# A helical minibinder on the sheet of a fungal ferroxidase

The binder covered one face of a β-sheet, together with its adjoining loops, on a ferroxidase from leotiomyceta. This surface mixes charged and polar side chains with exposed nonpolar ones. The binder was a 72-residue miniprotein with two main helices. All structures here were modelled, so every effect on binding is a prediction rather than a measurement.

Target sequence: MPSPLAGAKPVDLTQAQYHDLADEFLDLVLAKFEEKQDEQGEIDVEYSSGVMTVKIPNLGVYIINKQPPNRQIWLSSPVSGPRRFDYVIVSDGQDEKQDSGMGDWICIRDGQKLTDILRKETGAVLDDPSSVRN

Starting binder: HLTPEEKREEIRQLAEDSYERITAVKKQLKAAIEKAGYEPGSPEHKRALRFLRRVLGIMIQNLLRVLPAAMQ

In silico complex, binder last:
């Protein structure tokens, strides 16, 4: 189901800004799946050259990759299929996010957040990058 | 041309094939490095690990070349 974020306007990112934001996000995702790999040895994560593969038993293989020409992150989910995410600064509930450039990776077609999809399908809960993963 | 279900299956198969190939090569190279018996931290061991990372990076880049077509 589309959320209120469907059709939201992506931030106009420079190439450098895109890489900074995408790398920061994917580093958090990698750290979370490495944690899960340590806890459950059957999960297998690999990240190289802007592409992450995560094998999760009984679900299949996730691919999460940078797509610099579009300033996007792409997801291939064995559960929900392919989605493309743009970086969006969300005003709804945003009082908790100060003017520090914080936003979310959003699928514009349906308003889904990449963090929400990963949480719902895989159980990976990503923390605020400013609070823990420094 | 492809229905959403067909596209999802194509991407799923691409992901599985890529994972299997990457994992097989990673295992083979790690086993070869272990069999060579290089001292951990030695120049030889470091070179071997850099070679492993380079090979995996090339395989990942090849996946990036085919993935956009499947995502269309």

On the target, the strands present Asp44, Glu46 and Lys55, a nonpolar patch of Val51, Val61 and Ile63, and Gln67 beside Trp74. A loop runs from Pro78 to Gly81, followed by Pro82. Each round made one swap in the reference, meaning the best design up to that point.

## Helix 1 of the binder

Round 1 made Y19W in helix 1. The model could not place the starting design reliably, so Tyr19 had no known partners. The variant was predicted to bind worse. Its placement was just as uncertain, leaving no contacts to explain the result.

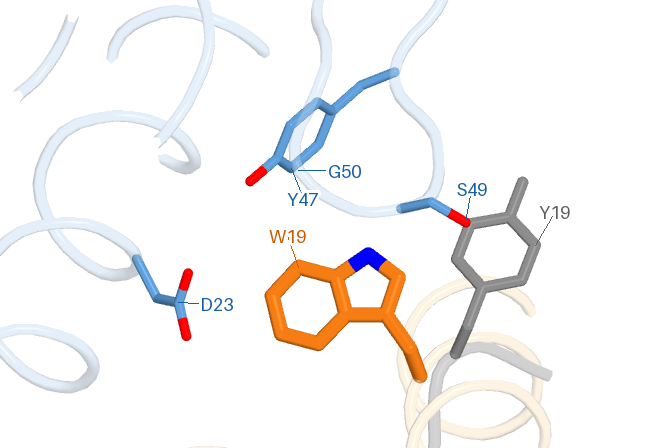
Y19W near target Asp23, Tyr47, Ser49 and Gly50, with the old binder laid onto the new pose; in all close-ups the old side chain is gray, the new one orange and the target's residues blue. In every panel, a dashed line is a polar contact in that particular model; the text follows the consensus of the predictions, so the two can differ.

Round 2 tried I11R, exchanging a branched hydrocarbon, also without assigned contacts, for a long, positive side chain. Predicted affinity decreased. The complex remained unsettled and offered no structural explanation.

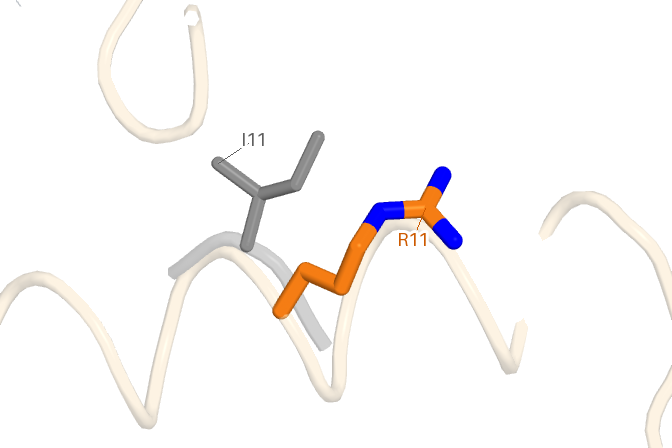
I11R, with the old binder laid onto the new pose and no target residue near enough to draw.

In round 3, A15V enlarged another helix 1 residue whose partners were unknown. By the model, this design was less likely to bind, and it too lacked a dependable position. Valine is bulkier than alanine and less suited to a helix, and either property might have mattered. The starting design remained the reference.

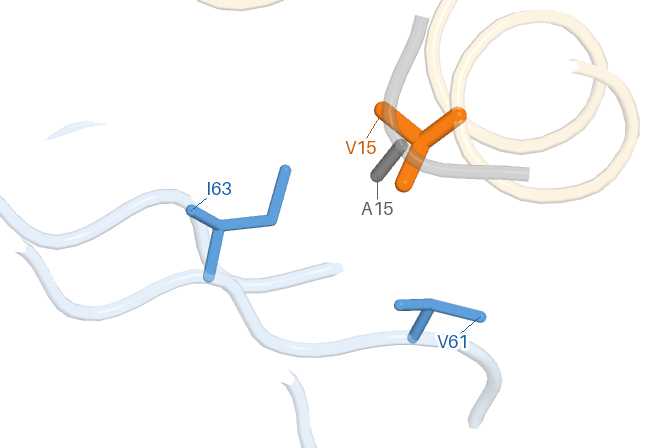
A15V with target Val61 and Ile63.

## Both helices across the strands

Round 4 introduced I60Y in helix 2, where Ile60 had no established contacts. The modelled interface improved, and this design became the reference. The binder now had a well-defined position, with Tyr60 resting against target Ser48 and Val51. The longer side chain may have reached this partly polar, partly nonpolar spot more easily than isoleucine could.

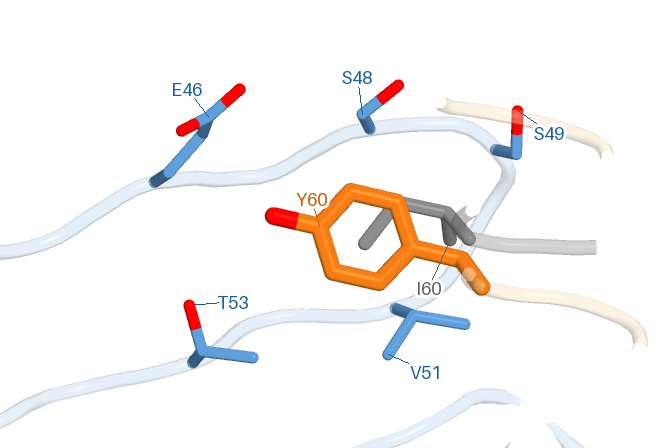
I60Y with target Glu46, Ser48, Ser49, Val51 and Thr53.

Round 5 tested Y19I. In the reference, binder Tyr19 hydrogen-bonded to target Asp44 and lay against Asp44, Lys55 and Val61. Predicted affinity decreased sharply, and the binder could no longer be placed with confidence. Isoleucine has neither the hydroxyl for the carboxylate nor a broad ring to cover the lysine chain and valine. Since tryptophan had also fared worse, the site probably suited tyrosine's particular shape and hydroxyl.

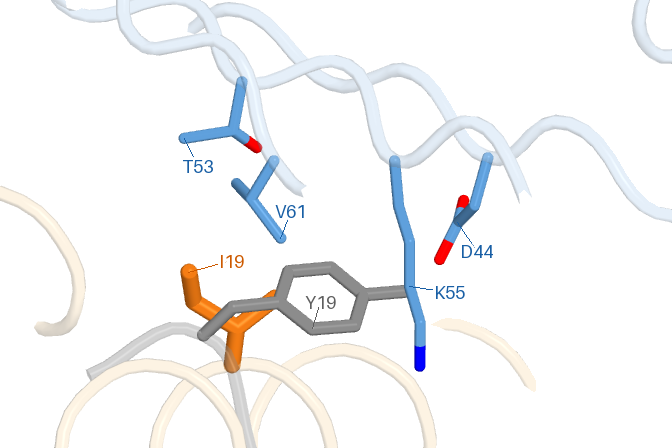
Y19I with target Asp44, Thr53, Lys55 and Val61.

In round 6, Y60Q replaced the ring lying on target Ser48 and Val51 with a flexible amide. Predicted binding was about the same, and Tyr60 stayed. Gln60 still touched Val51 and hydrogen-bonded to the backbone of target Glu46 and Val51, while binder Lys26 stopped packing against Glu46. The new polar bonds may have made up for the lost packing.

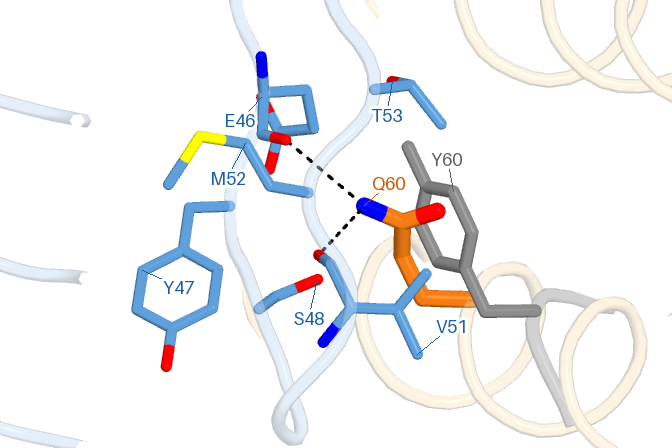
Y60Q with target Glu46, Tyr47, Ser48, Val51, Met52 and Thr53.

Round 7 made Y60F, removing only the hydroxyl from the same ring over Ser48 and Val51. The modelled interface held roughly level, so the reference was unchanged. Phe60 lay against target Glu46, Tyr47, Ser48 and Val51, and binder Lys26 again lost its packing with Glu46. Apparently neither the hydroxyl nor the ring was essential here. What tyrosine, glutamine and phenylalanine share is greater reach than isoleucine and no branch at the β-carbon.

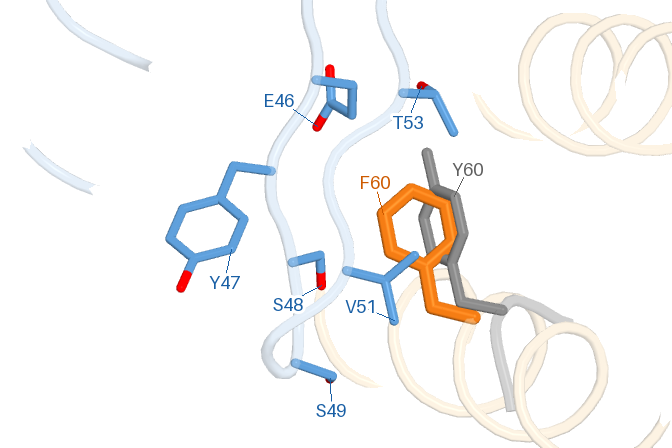
Y60F with target Glu46, Tyr47, Ser48, Ser49, Val51 and Thr53.

## The edges of the sheet and the loops

Round 8 brought in P68E near the end of helix 2, where Pro68 leaned on target Trp74. The swap was predicted to strengthen binding and joined I60Y in the reference. Glu68 kept the Trp74 contact and added a hydrogen bond to target Gln67. Its methylene groups could plausibly lie on the indole while its carboxylate met the amide. Removing a proline may also have steadied the helix.

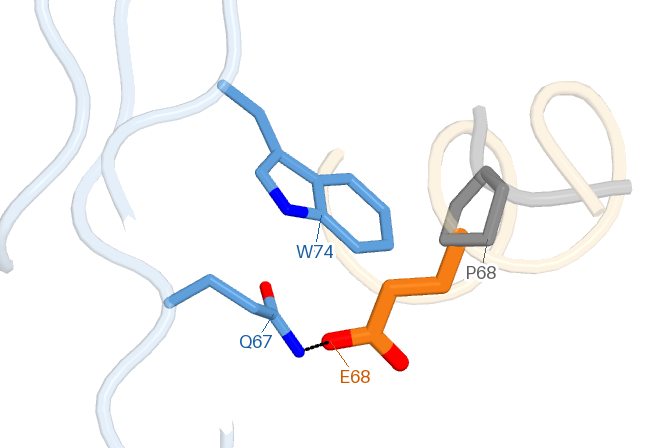
P68E with target Gln67 and Trp74.

Round 9 tried I11Y at the binder isoleucine now seen resting on target Pro82. The variant was far less likely to bind, by the model, and had no reliable placement. Aromatic rings often stack well on proline, but this position may have lacked room for one, as it may have for arginine.

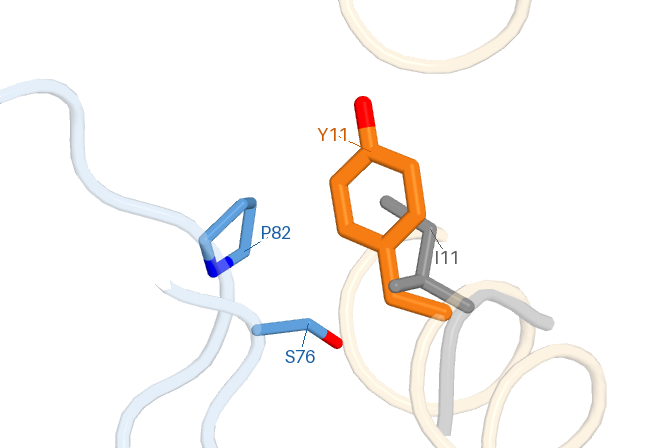
I11Y with target Ser76 and Pro82.

In round 10, K26W replaced the helix 1 lysine that formed a salt bridge with target Glu46. The modelled interface deteriorated severely, and the binder's position became uncertain. Tryptophan cannot balance the acid's charge, and its rigid bulk probably fitted poorly where a flexible chain had been.

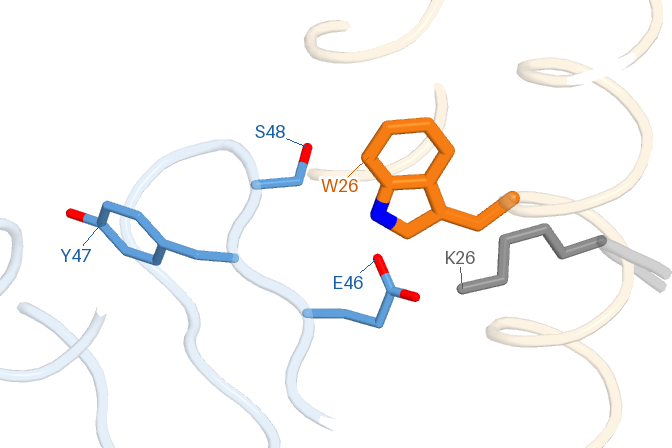
K26W with target Glu46, Tyr47 and Ser48.

Round 11 made G57Y in helix 2, where Gly57 only grazed Ser49 in a target loop. This design was predicted to bind worse. Tyr57 made no more than the same glancing contact, so the large ring gained nothing visible, though that does not explain the decline.

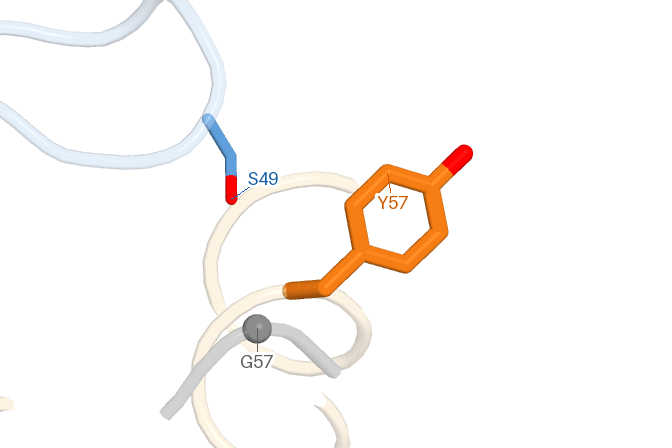
G57Y with target Ser49.

Round 12 tested M71A. Binder Met71, at the end of helix 2, lay against target Trp74 and Pro82 and made a backbone hydrogen bond to Arg84. Predicted affinity decreased steeply, and the model no longer settled on a bound position. Alanine could still make the backbone bond in principle, so the likelier cause was losing the long nonpolar chain that spanned the two rings.

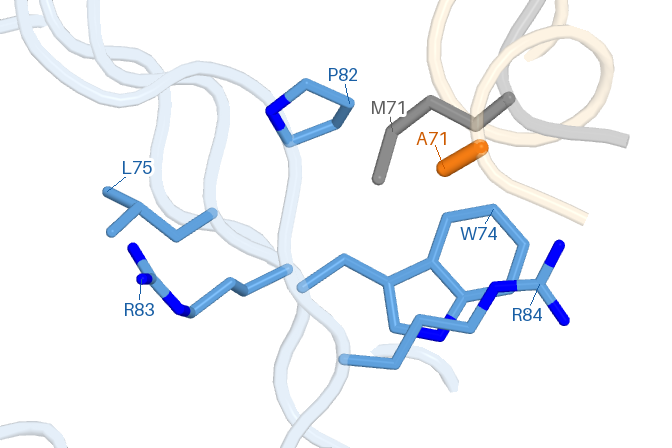
M71A with target Trp74, Leu75, Pro82, Arg83 and Arg84, the variant laid onto the earlier design's pose.

In round 13, I11N put a polar residue of similar size in place of the isoleucine on target Pro82. It was predicted to weaken binding. Asn11 still touched Pro82, and binder Met71 gained packing with target Arg84. However, binder Tyr19 lost its packing with Asp44, and Glu68 its hydrogen bond to Gln67. An amide is a poor match for proline's hydrocarbon ring and may have shifted the binder. Together, the swaps at position 11 suggested a need for something both compact and nonpolar.

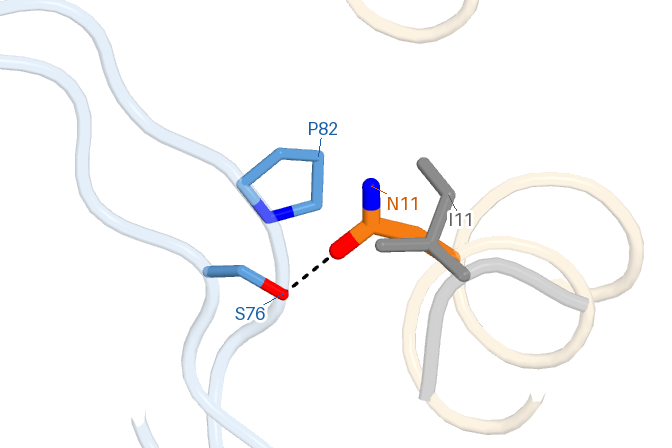
I11N with target Ser76 and Pro82.

Round 14 made R12Y at the helix 1 arginine lying along target Pro78. The variant was predicted to bind much worse and could not be positioned dependably. The arginine had shown no salt bridge, so its flexible chain may simply have followed the loop better than a stiff ring, although a role for charge was not excluded.

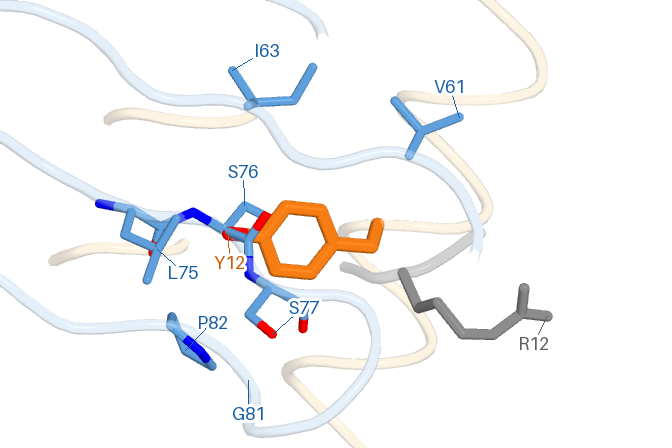
R12Y with target Val61, Ile63, Leu75, Ser76, Ser77, Gly81 and Pro82, the variant laid onto the earlier design's pose.

## The central patch and nearby helix positions

Round 15 introduced A15G, removing the binder methyl group that sat on target Val61 and Ile63. The modelled interface improved greatly, and the swap was carried forward alongside I60Y/P68E. Gly15 only brushed those residues, but new contacts appeared earlier in helix 1. Binder Lys7 met target Pro82, while binder Arg8 lay against Val79 and hydrogen-bonded to the backbone of Pro78. Glycine usually costs helix stability, but here it probably let the helix settle closer to the target. That reading also fits the poorer result with the larger valine.

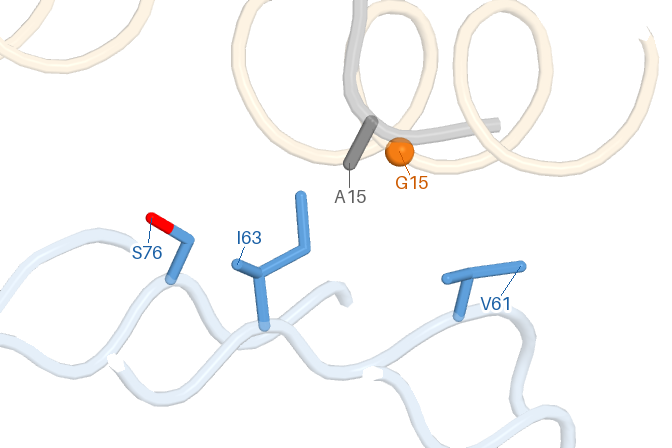
A15G with target Val61, Ile63 and Ser76.

In round 16, T23S trimmed a helix 1 threonine that had no persistent contact with the target. Predicted affinity was essentially unchanged, and Thr23 was kept. Ser23 made no lasting contact either, as might be expected of a conservative swap outside the contact surface.

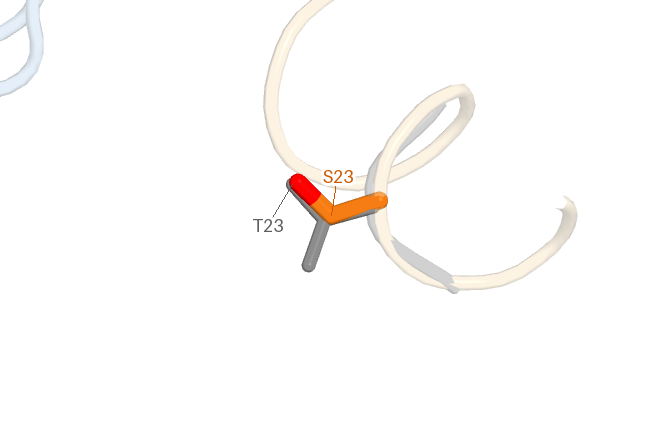
T23S, with no target residue near enough to draw.

Round 17 tried L63M in helix 2, where the binder's Leu63 rested on the target's Ile63. By the model, the variant was much less likely to bind, and its placement became unreliable. Both side chains are nonpolar, so shape probably mattered: leucine's compact fork may have fitted the isoleucine in a way that the longer, more flexible methionine could not.

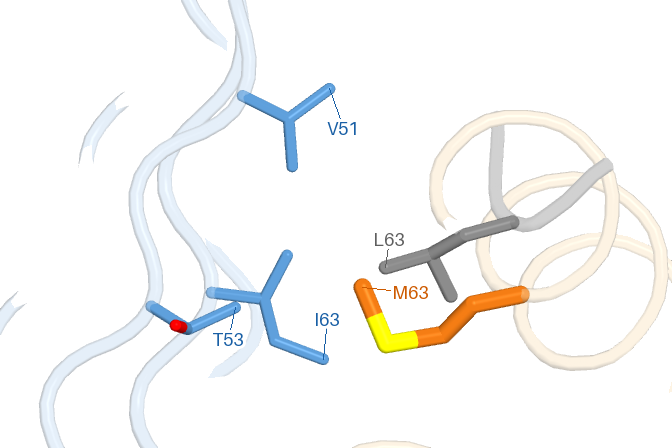
L63M with target Val51, Thr53 and Ile63.

## The whole interface

The best design was the one from round 15, carrying A15G/I60Y/P68E. It was predicted to bind far better than the starting design, and its interface was modelled with confidence.

Final binder: HLTPEEKREEIRQLGEDSYERITAVKKQLKAAIEKAGYEPGSPEHKRALRFLRRVLGIMYQNLLRVLEAAMQ

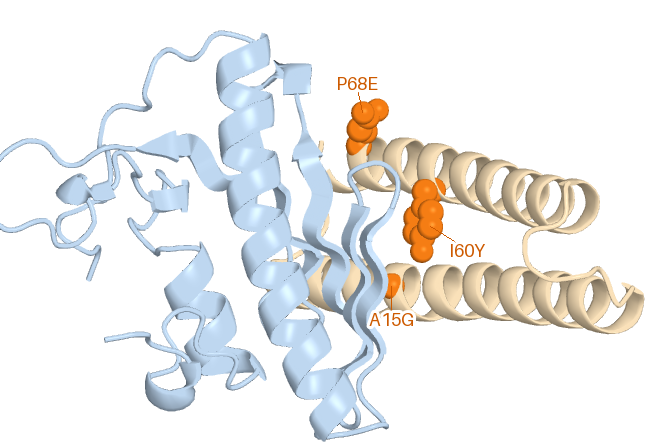
The final complex, with the target in pale blue, the binder in pale orange and the side chains that differ from the start as orange spheres.

On the target's central patch, the predictions favor a close nonpolar fit. Binder Leu63 and Leu67 covered target Ile63, binder Leu64 met Val51 and Asn65, and position 15 did best with no side chain. Position 60 appeared to need reach toward target Val51, with tyrosine, phenylalanine and glutamine serving about equally.

Along the charged edge, they favor complementary partners: binder Tyr19 for target Asp44, Lys26 for Glu46, and Glu16, which formed a salt bridge with Lys55. Around target Trp74 and Pro82, they favor a compact nonpolar residue at binder position 11, a long one at 71, and glutamate at 68 to reach Gln67. Binder Lys7, Arg8 and Arg12 lay along the target stretch from Pro78 to Pro82. Positions 7, 8, 16, 64 and 67 were never varied, so their roles rest on modelled contacts alone.

The predictions argue against aromatic bulk at binder positions 11, 12, 26 and 57, a larger residue at 15, and polar side chains at 11. They also disfavor shortening Met71, replacing Tyr19 with isoleucine or tryptophan, and treating methionine as a substitute for Leu63.